# Refining a minibinder against a bacterial DUF6285 protein

The target was a bacterial DUF6285 domain-containing protein.

Target sequence: MRNRPHAENLLQSARELLLHELLDALPAEHRYAARMIANAMGIAARELAAGDEPLQRELGRLCDLLNQPLPAVSRRPALEHETEACNRELVRRIRAGDYDGASRPLRDHLIETTIDKLRESNPKYLRARGL

Starting binder: MKSKLEEVFLEYLVSRFAYQILAIEYYLEKNPDDKEIDIILKDLIKINFENIGDNFGDDGEITEEEIYKLVKEYE

Every structure and binding outcome here was predicted by computer, not measured.

## Step 1: Position 47

The first swap was isoleucine 47 to tyrosine, in the binder's second helix, where Ile47 rested against the target's Leu118, Asn122 and Tyr125. Predicted binding was essentially unchanged, so the starting design remained the current lead. The tyrosine left Leu118, kept Tyr125 and made a backbone hydrogen bond with Asn122, apparently an even trade.

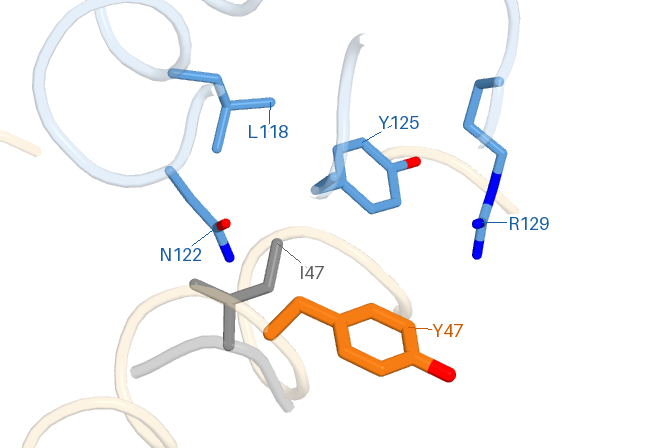
Isoleucine 47 (gray) to tyrosine (orange), with the target's Leu118, Asn122, Tyr125 and Arg129 in blue. Throughout, dashed lines are the polar contacts of just the one model drawn; the text follows the consensus of the predictions, so the two can differ.

## Step 2: Position 20

In the first helix, glutamine 20 to arginine replaced a residue that touched target Thr113 and hydrogen-bonded to Thr114 and the Leu110 backbone. This was predicted to weaken binding. Arginine formed a salt bridge with target Glu58 and a hydrogen bond to Thr113, but lost both original bonds. The smaller, neutral amide probably fitted better.

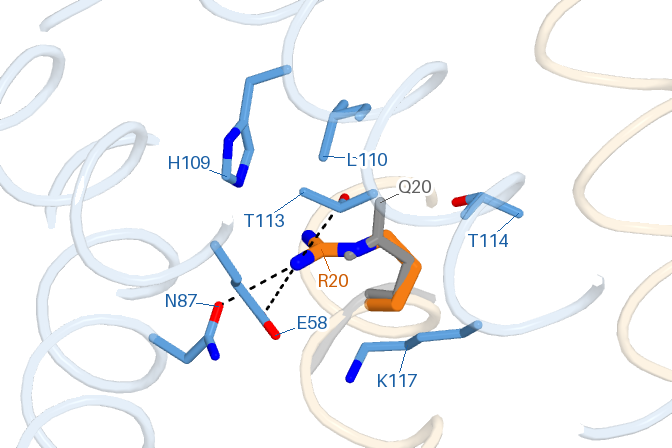
Glutamine 20 to arginine, near target Glu58, Leu110, Thr113 and Thr114.

## Step 3: Positions 30, 47 and 75

Three swaps came together: lysine 30 to arginine, isoleucine 47 to leucine and glutamate 75 to tyrosine. Lys30 paired with target Asp100, Ile47 lay against Leu118, Asn122 and Tyr125, and the binder's terminal Glu75 grazed Arg95. Predicted binding was reduced.

Arg30 preserved the salt bridge and Tyr75 reached target Arg88 and Val91, while Leu47 lost Tyr125. That loss may have contributed, but no swap was isolated.

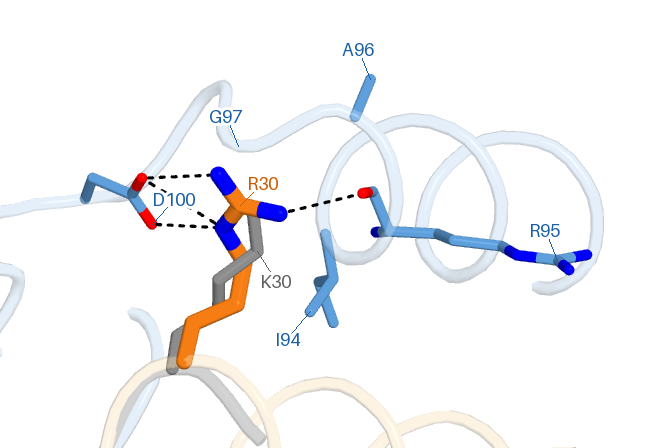
Lysine 30 to arginine, beside target Arg95, Gly97 and Asp100.

## Step 4: Positions 16, 26 and 56

This step combined arginine 16 to asparagine, tyrosine 26 to valine and phenylalanine 56 to asparagine. Arg16 formed salt bridges with target Glu47 and Glu120 and a backbone hydrogen bond with Lys117. Tyr26 covered target Val91, Ile94 and Arg95, and Phe56 brushed Tyr32. Predicted binding stayed about level.

Asn16 kept only the backbone bond, Val26 lost Val91, and Asn56 had no lasting partner. The salt bridges may have been worth little, as is common where water competes for charges.

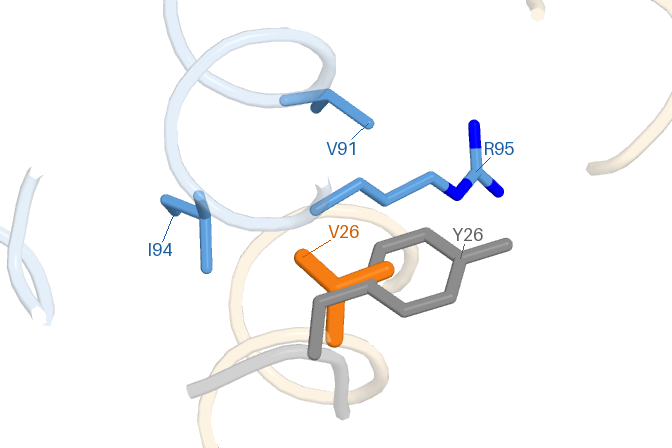
Tyrosine 26 to valine, with target Val91, Ile94 and Arg95.

## Step 5: Positions 5, 9 and 75

The swaps were leucine 5 to glutamate, phenylalanine 9 to isoleucine and glutamate 75 to methionine. Early in the first helix, Leu5 met target Met36 and Ile37, and Phe9 spanned Met36, Asn39, Ala40 and Ile43. Glu75 skimmed target Arg95. The variant was predicted to bind worse.

Glu5 and Met75 made no stable contact, and Ile9 reached only Met36. Uncovering this largely nonpolar patch was the likely cost.

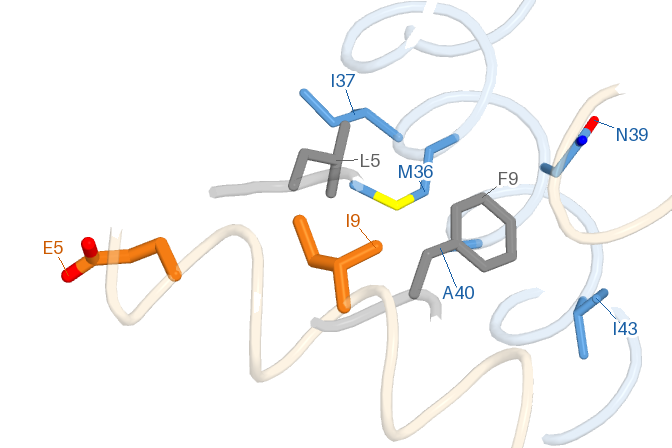
Phenylalanine 9 to isoleucine and leucine 5 to glutamate, with target Met36, Ile37, Ala40 and Ile43.

## Step 6: Positions 27, 34 and 47

Next came tyrosine 27 to serine, aspartate 34 to glutamate and isoleucine 47 to valine. Tyr27 lay across target Leu106, Arg107 and Leu110, the loop residue Asp34 paired with Arg107, and Ile47 met Leu118, Asn122 and Tyr125. Predicted binding was far weaker.

Val47 kept those partners, whereas Ser27 and Glu34 lost theirs. Removing a large ring from two target leucines was a plausible cause, though it was not tested alone.

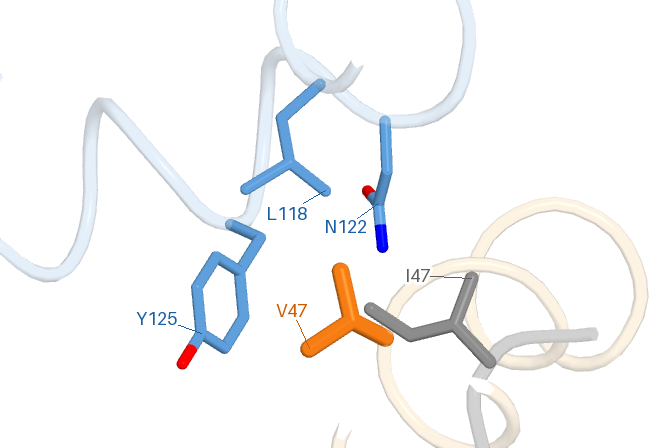
Isoleucine 47 to valine, near target Leu118, Asn122 and Tyr125.

## Step 7: Positions 16, 17 and 75

Arginine 16 to lysine accompanied phenylalanine 17 to glutamate and glutamate 75 to valine. Arg16 bridged target Glu47 and Glu120, Phe17 touched Lys117, Leu118 and Ser121, and Glu75 hardly reached Arg95. Little changed in predicted binding.

Lys16 held Glu120 and the backbone bond with Lys117, Glu17 touched only Lys117, and Val75 was free of the target. Placing an acid near Lys117 may have offset the lost ring.

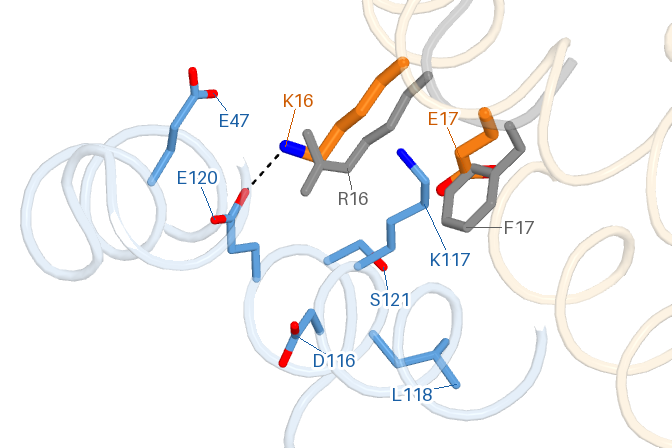
Arginine 16 to lysine and phenylalanine 17 to glutamate, with target Glu47, Lys117, Leu118 and Glu120.

## Step 8: Positions 16, 47 and 57

Arginine 16 to glutamate reversed the charge facing target Glu47 and Glu120. Isoleucine 47 to serine shortened the side chain against Leu118, Asn122 and Tyr125, and glycine 57 to isoleucine altered a loop position without a steady partner. The design was predicted to bind about as well as the current lead.

Glu16 paired with target Lys117, Ser47 hydrogen-bonded to Asn122, and Ile57 stayed unengaged. With both charges nearby, the target seemed able to accommodate either at binder position 16.

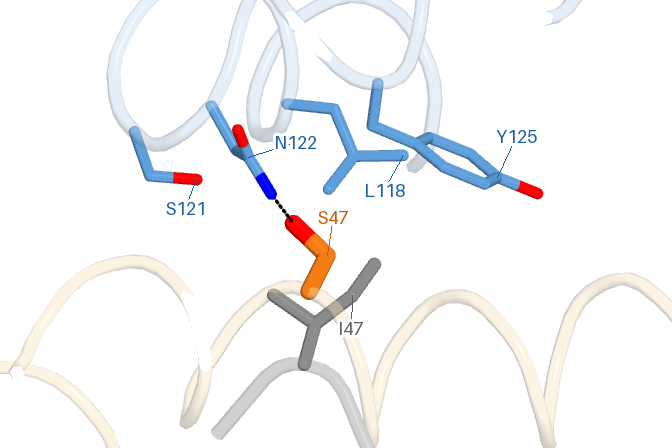
Isoleucine 47 to serine, beside target Leu118, Ser121, Asn122 and Tyr125.

## Step 9: Positions 6, 39 and 57

This variant carried glutamate 6 to arginine, isoleucine 39 to leucine and glycine 57 to proline. Glu6 hydrogen-bonded to target Tyr32 and touched Met36, Ile39 grazed Arg129, and Gly57 had no regular contact. Predicted binding was similar.

Arg6 disengaged and Leu39 remained marginal. Pro57 met Tyr32, however, and the binder's Asn55 and Phe56 reached Met36, perhaps compensating.

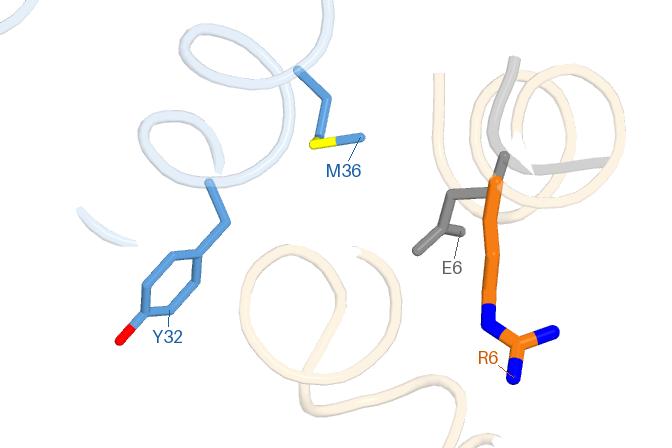
Glutamate 6 to arginine, with target Tyr32 and Met36.

## Step 10: Position 22

Leucine 22 to glutamate changed a first-helix residue that leaned on target Val91. Weaker binding was predicted. Glutamate still touched the valine, but a nonpolar neighbor cannot replace the water around a carboxylate, which probably explained the penalty.

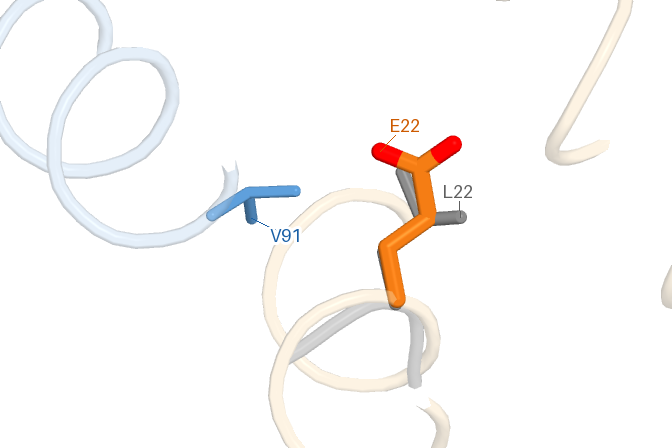
Leucine 22 to glutamate, next to target Val91.

## Step 11: Positions 9, 74 and 75

Phenylalanine 9 to tyrosine added a hydroxyl to the ring over target Met36, Asn39, Ala40 and Ile43. Tyrosine 74 to methionine and glutamate 75 to aspartate changed residues that brushed target Arg88 and Arg95, respectively. Together they were predicted to weaken binding.

Tyr9 hydrogen-bonded to Asn39 and the backbones of Met36 and Ala40, but left Ile43. Met74 made no steady contact, and Asp75 paired with Arg95. The new polar bonds may not have repaid the lost packing.

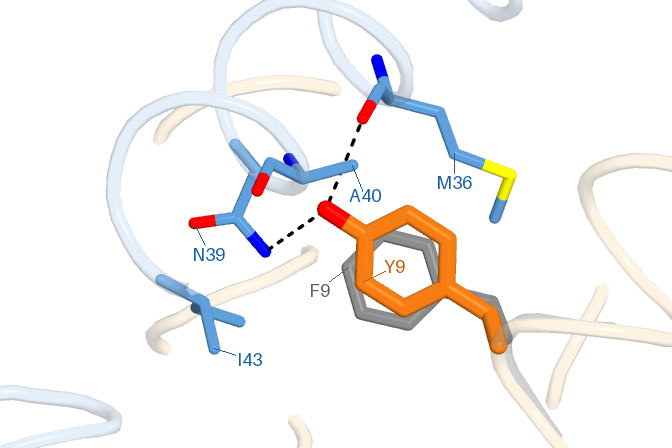
Phenylalanine 9 to tyrosine, among target Met36, Asn39, Ala40 and Ile43.

## Step 12: Position 6

Glutamate 6 to valine was tried alone, replacing the side chain that bonded to target Tyr32 and touched Met36. Predicted binding held steady. Valine only skimmed Met36, suggesting that the hydrogen bond was dispensable.

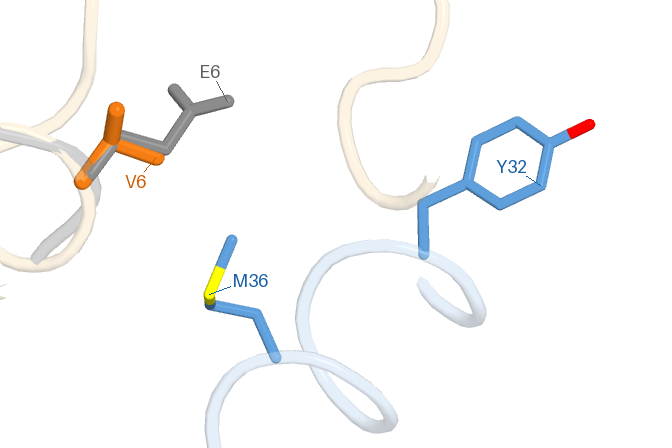
Glutamate 6 to valine, near target Tyr32 and Met36.

## Step 13: Position 53

Glycine 53 to alanine added a methyl group in the second helix, at a position with no lasting target contact. Predicted binding was stronger, and this variant became the current lead.

Ala53 did not engage the target either. Elsewhere, binder Ile40 gained target Arg107, Leu44 gained Leu110, and Tyr19 moved its hydrogen bond from Arg88 to Glu84, while binder Tyr26 and Tyr27 lost some packing. These shifts offered no clear explanation. Alanine favors helices more than glycine does, so it may have steadied the binder.

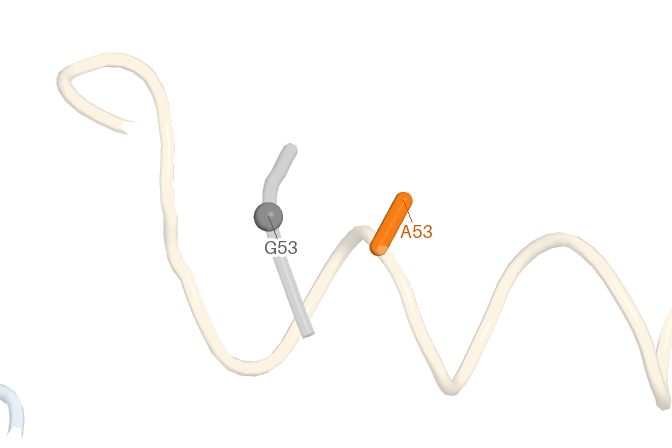
Glycine 53 to alanine, with the old binder laid onto the new pose and no target residue close enough to draw.

## Step 14: Positions 9, 19 and 34

The Ala53 lead received phenylalanine 9 to methionine, tyrosine 19 to phenylalanine and aspartate 34 to glutamate. Phe9 covered the target's Met36 patch, Tyr19 lay on Glu84, Asn87 and Arg88 while bonding to Glu84, and Asp34 now just grazed Ser103. Predicted binding improved, and all three swaps entered the current lead.

Met9 touched target Asn39 and Ala40, Phe19 kept the packing without the hydrogen bond, and Glu34 met Gly101. Binder Asn55 and Tyr74 gained hydrogen bonds with target Asn39 and Arg88, respectively. Flexible methionine may have let its neighbors settle, but the credit could not be divided.

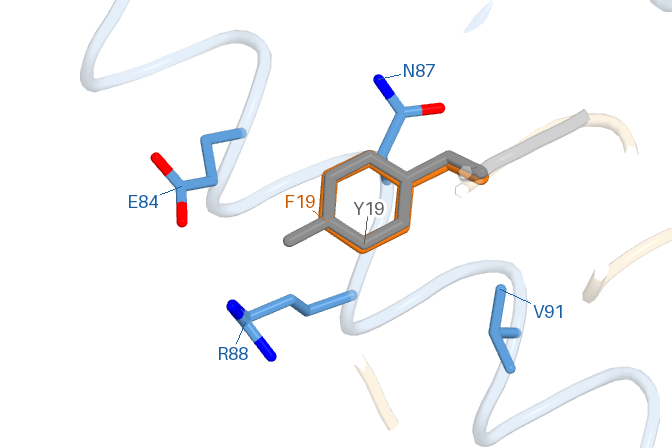
Tyrosine 19 to phenylalanine, with target Glu84, Asn87, Arg88 and Val91.

## Step 15: Positions 16, 31 and 37

The swaps were arginine 16 to leucine, asparagine 31 to lysine and isoleucine 37 to leucine. Arg16 bonded with target Lys117 and Glu120, the loop residue Asn31 hydrogen-bonded to Asp100 and the Gly101 backbone, and Ile37 touched Arg107. The variant was predicted to bind much worse.

Its placement on the target was too uncertain to read contacts from. Losing Asn31's bonds or making position 16 nonpolar could have mattered, but the cause remained unresolved.

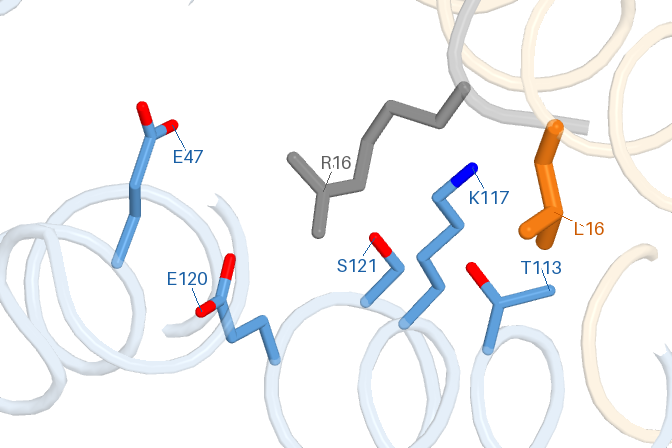
Arginine 16 to leucine, with the variant laid onto the earlier design's pose near target Glu47, Lys117 and Glu120.

## Step 16: Position 16

Arginine 16 to lysine returned on its own, at the site facing target Lys117 and Glu120. There was no appreciable change in predicted binding. Lysine kept the backbone bond and salt bridge and lay against both residues and Ser121, apparently doing the same job.

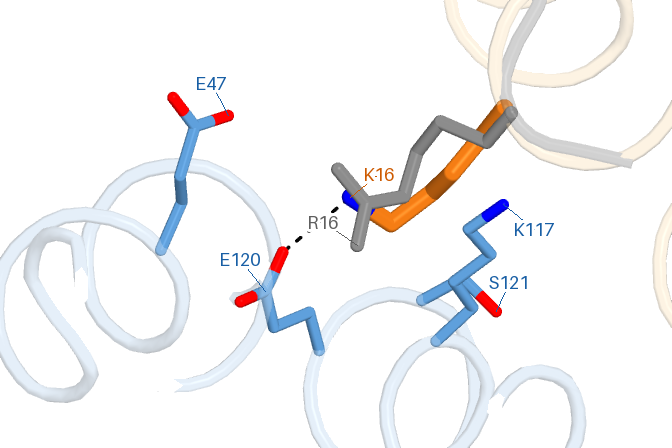
Arginine 16 to lysine, beside target Glu47, Lys117, Glu120 and Ser121.

## Step 17: Positions 6, 13 and 48

This step joined glutamate 6 to leucine, leucine 13 to isoleucine and asparagine 48 to histidine. Glu6 hydrogen-bonded to target Tyr32, Leu13 lightly touched Ile43 and Ser121, and Asn48 bonded to Thr114. Predicted binding was weaker.

Leu6 met Tyr32 and Met36, Ile13 met Ile43, and His48 still bonded to Thr114. However, binder Met9 lost target Asn39, Leu22 lost Val91, and Gln20 lost a hydrogen bond to Lys117. The new shapes may have nudged the first helix out of position.

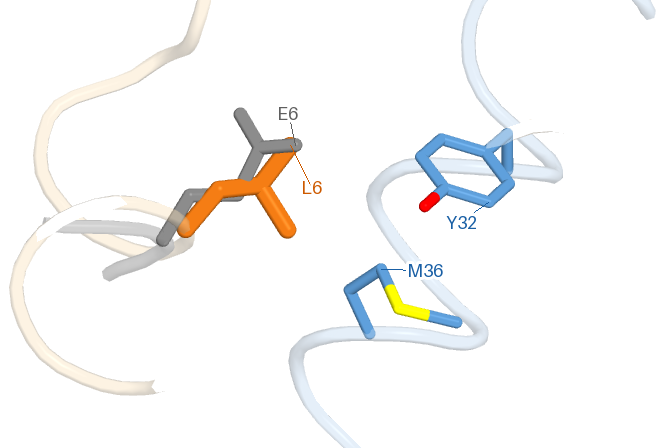
Glutamate 6 to leucine, with target Tyr32 and Met36.

## Step 18: Position 5

Leucine 5 to phenylalanine enlarged the side chain on target Met36 and Ile37. Predicted binding was about the same, and the swap was not kept. The ring retained both partners and added Ala40, suggesting room for bulk but little reward for it.

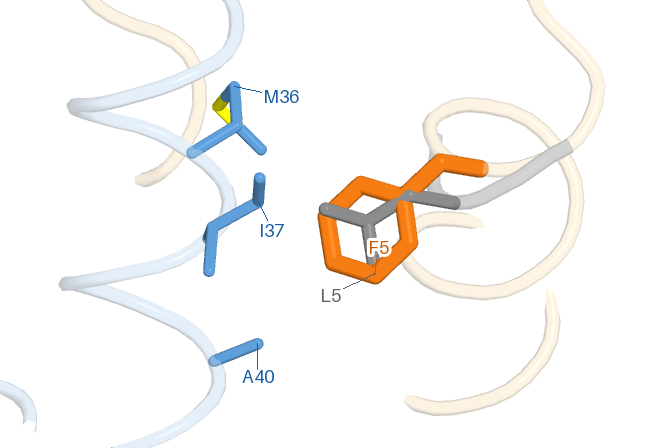
Leucine 5 to phenylalanine, near target Met36, Ile37 and Ala40.

## The resulting design

The best design came from step 14 and was predicted to bind better than the start, with a confidently modelled interface. It carried glycine 53 to alanine, phenylalanine 9 to methionine, tyrosine 19 to phenylalanine and aspartate 34 to glutamate.

Final binder: MKSKLEEVMLEYLVSRFAFQILAIEYYLEKNPDEKEIDIILKDLIKINFENIADNFGDDGEITEEEIYKLVKEYE

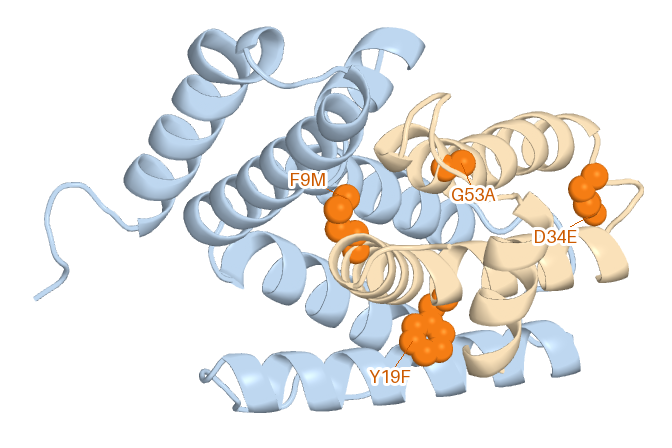
The final complex, with the target pale blue, the binder pale orange and side chains that differ from the start as orange spheres.

## What this target wants from a binder

The predictions favored nonpolar or aromatic side chains along the binder's first helix: leucine or phenylalanine at 5 against target Met36 and Ile37, Leu22 against Val91, and probably Tyr27 against Leu106. Binder Met9, Phe19 and Glu34 were favored as a group. Position 20 did better with glutamine than arginine near target Leu110 and Thr113, and position 53 with helix-forming alanine than glycine.

Binder positions 6 and 47 appeared more tolerant, and position 16 accepted polar residues of either charge or none. The predictions argued against a negative charge at 22 and, less certainly because the swaps were grouped, against glutamate at 5, isoleucine or tyrosine at 9, serine at 27, and the combination of Leu16, Lys31 and Leu37. Added salt bridges and hydrogen bonds did not reliably improve predicted binding.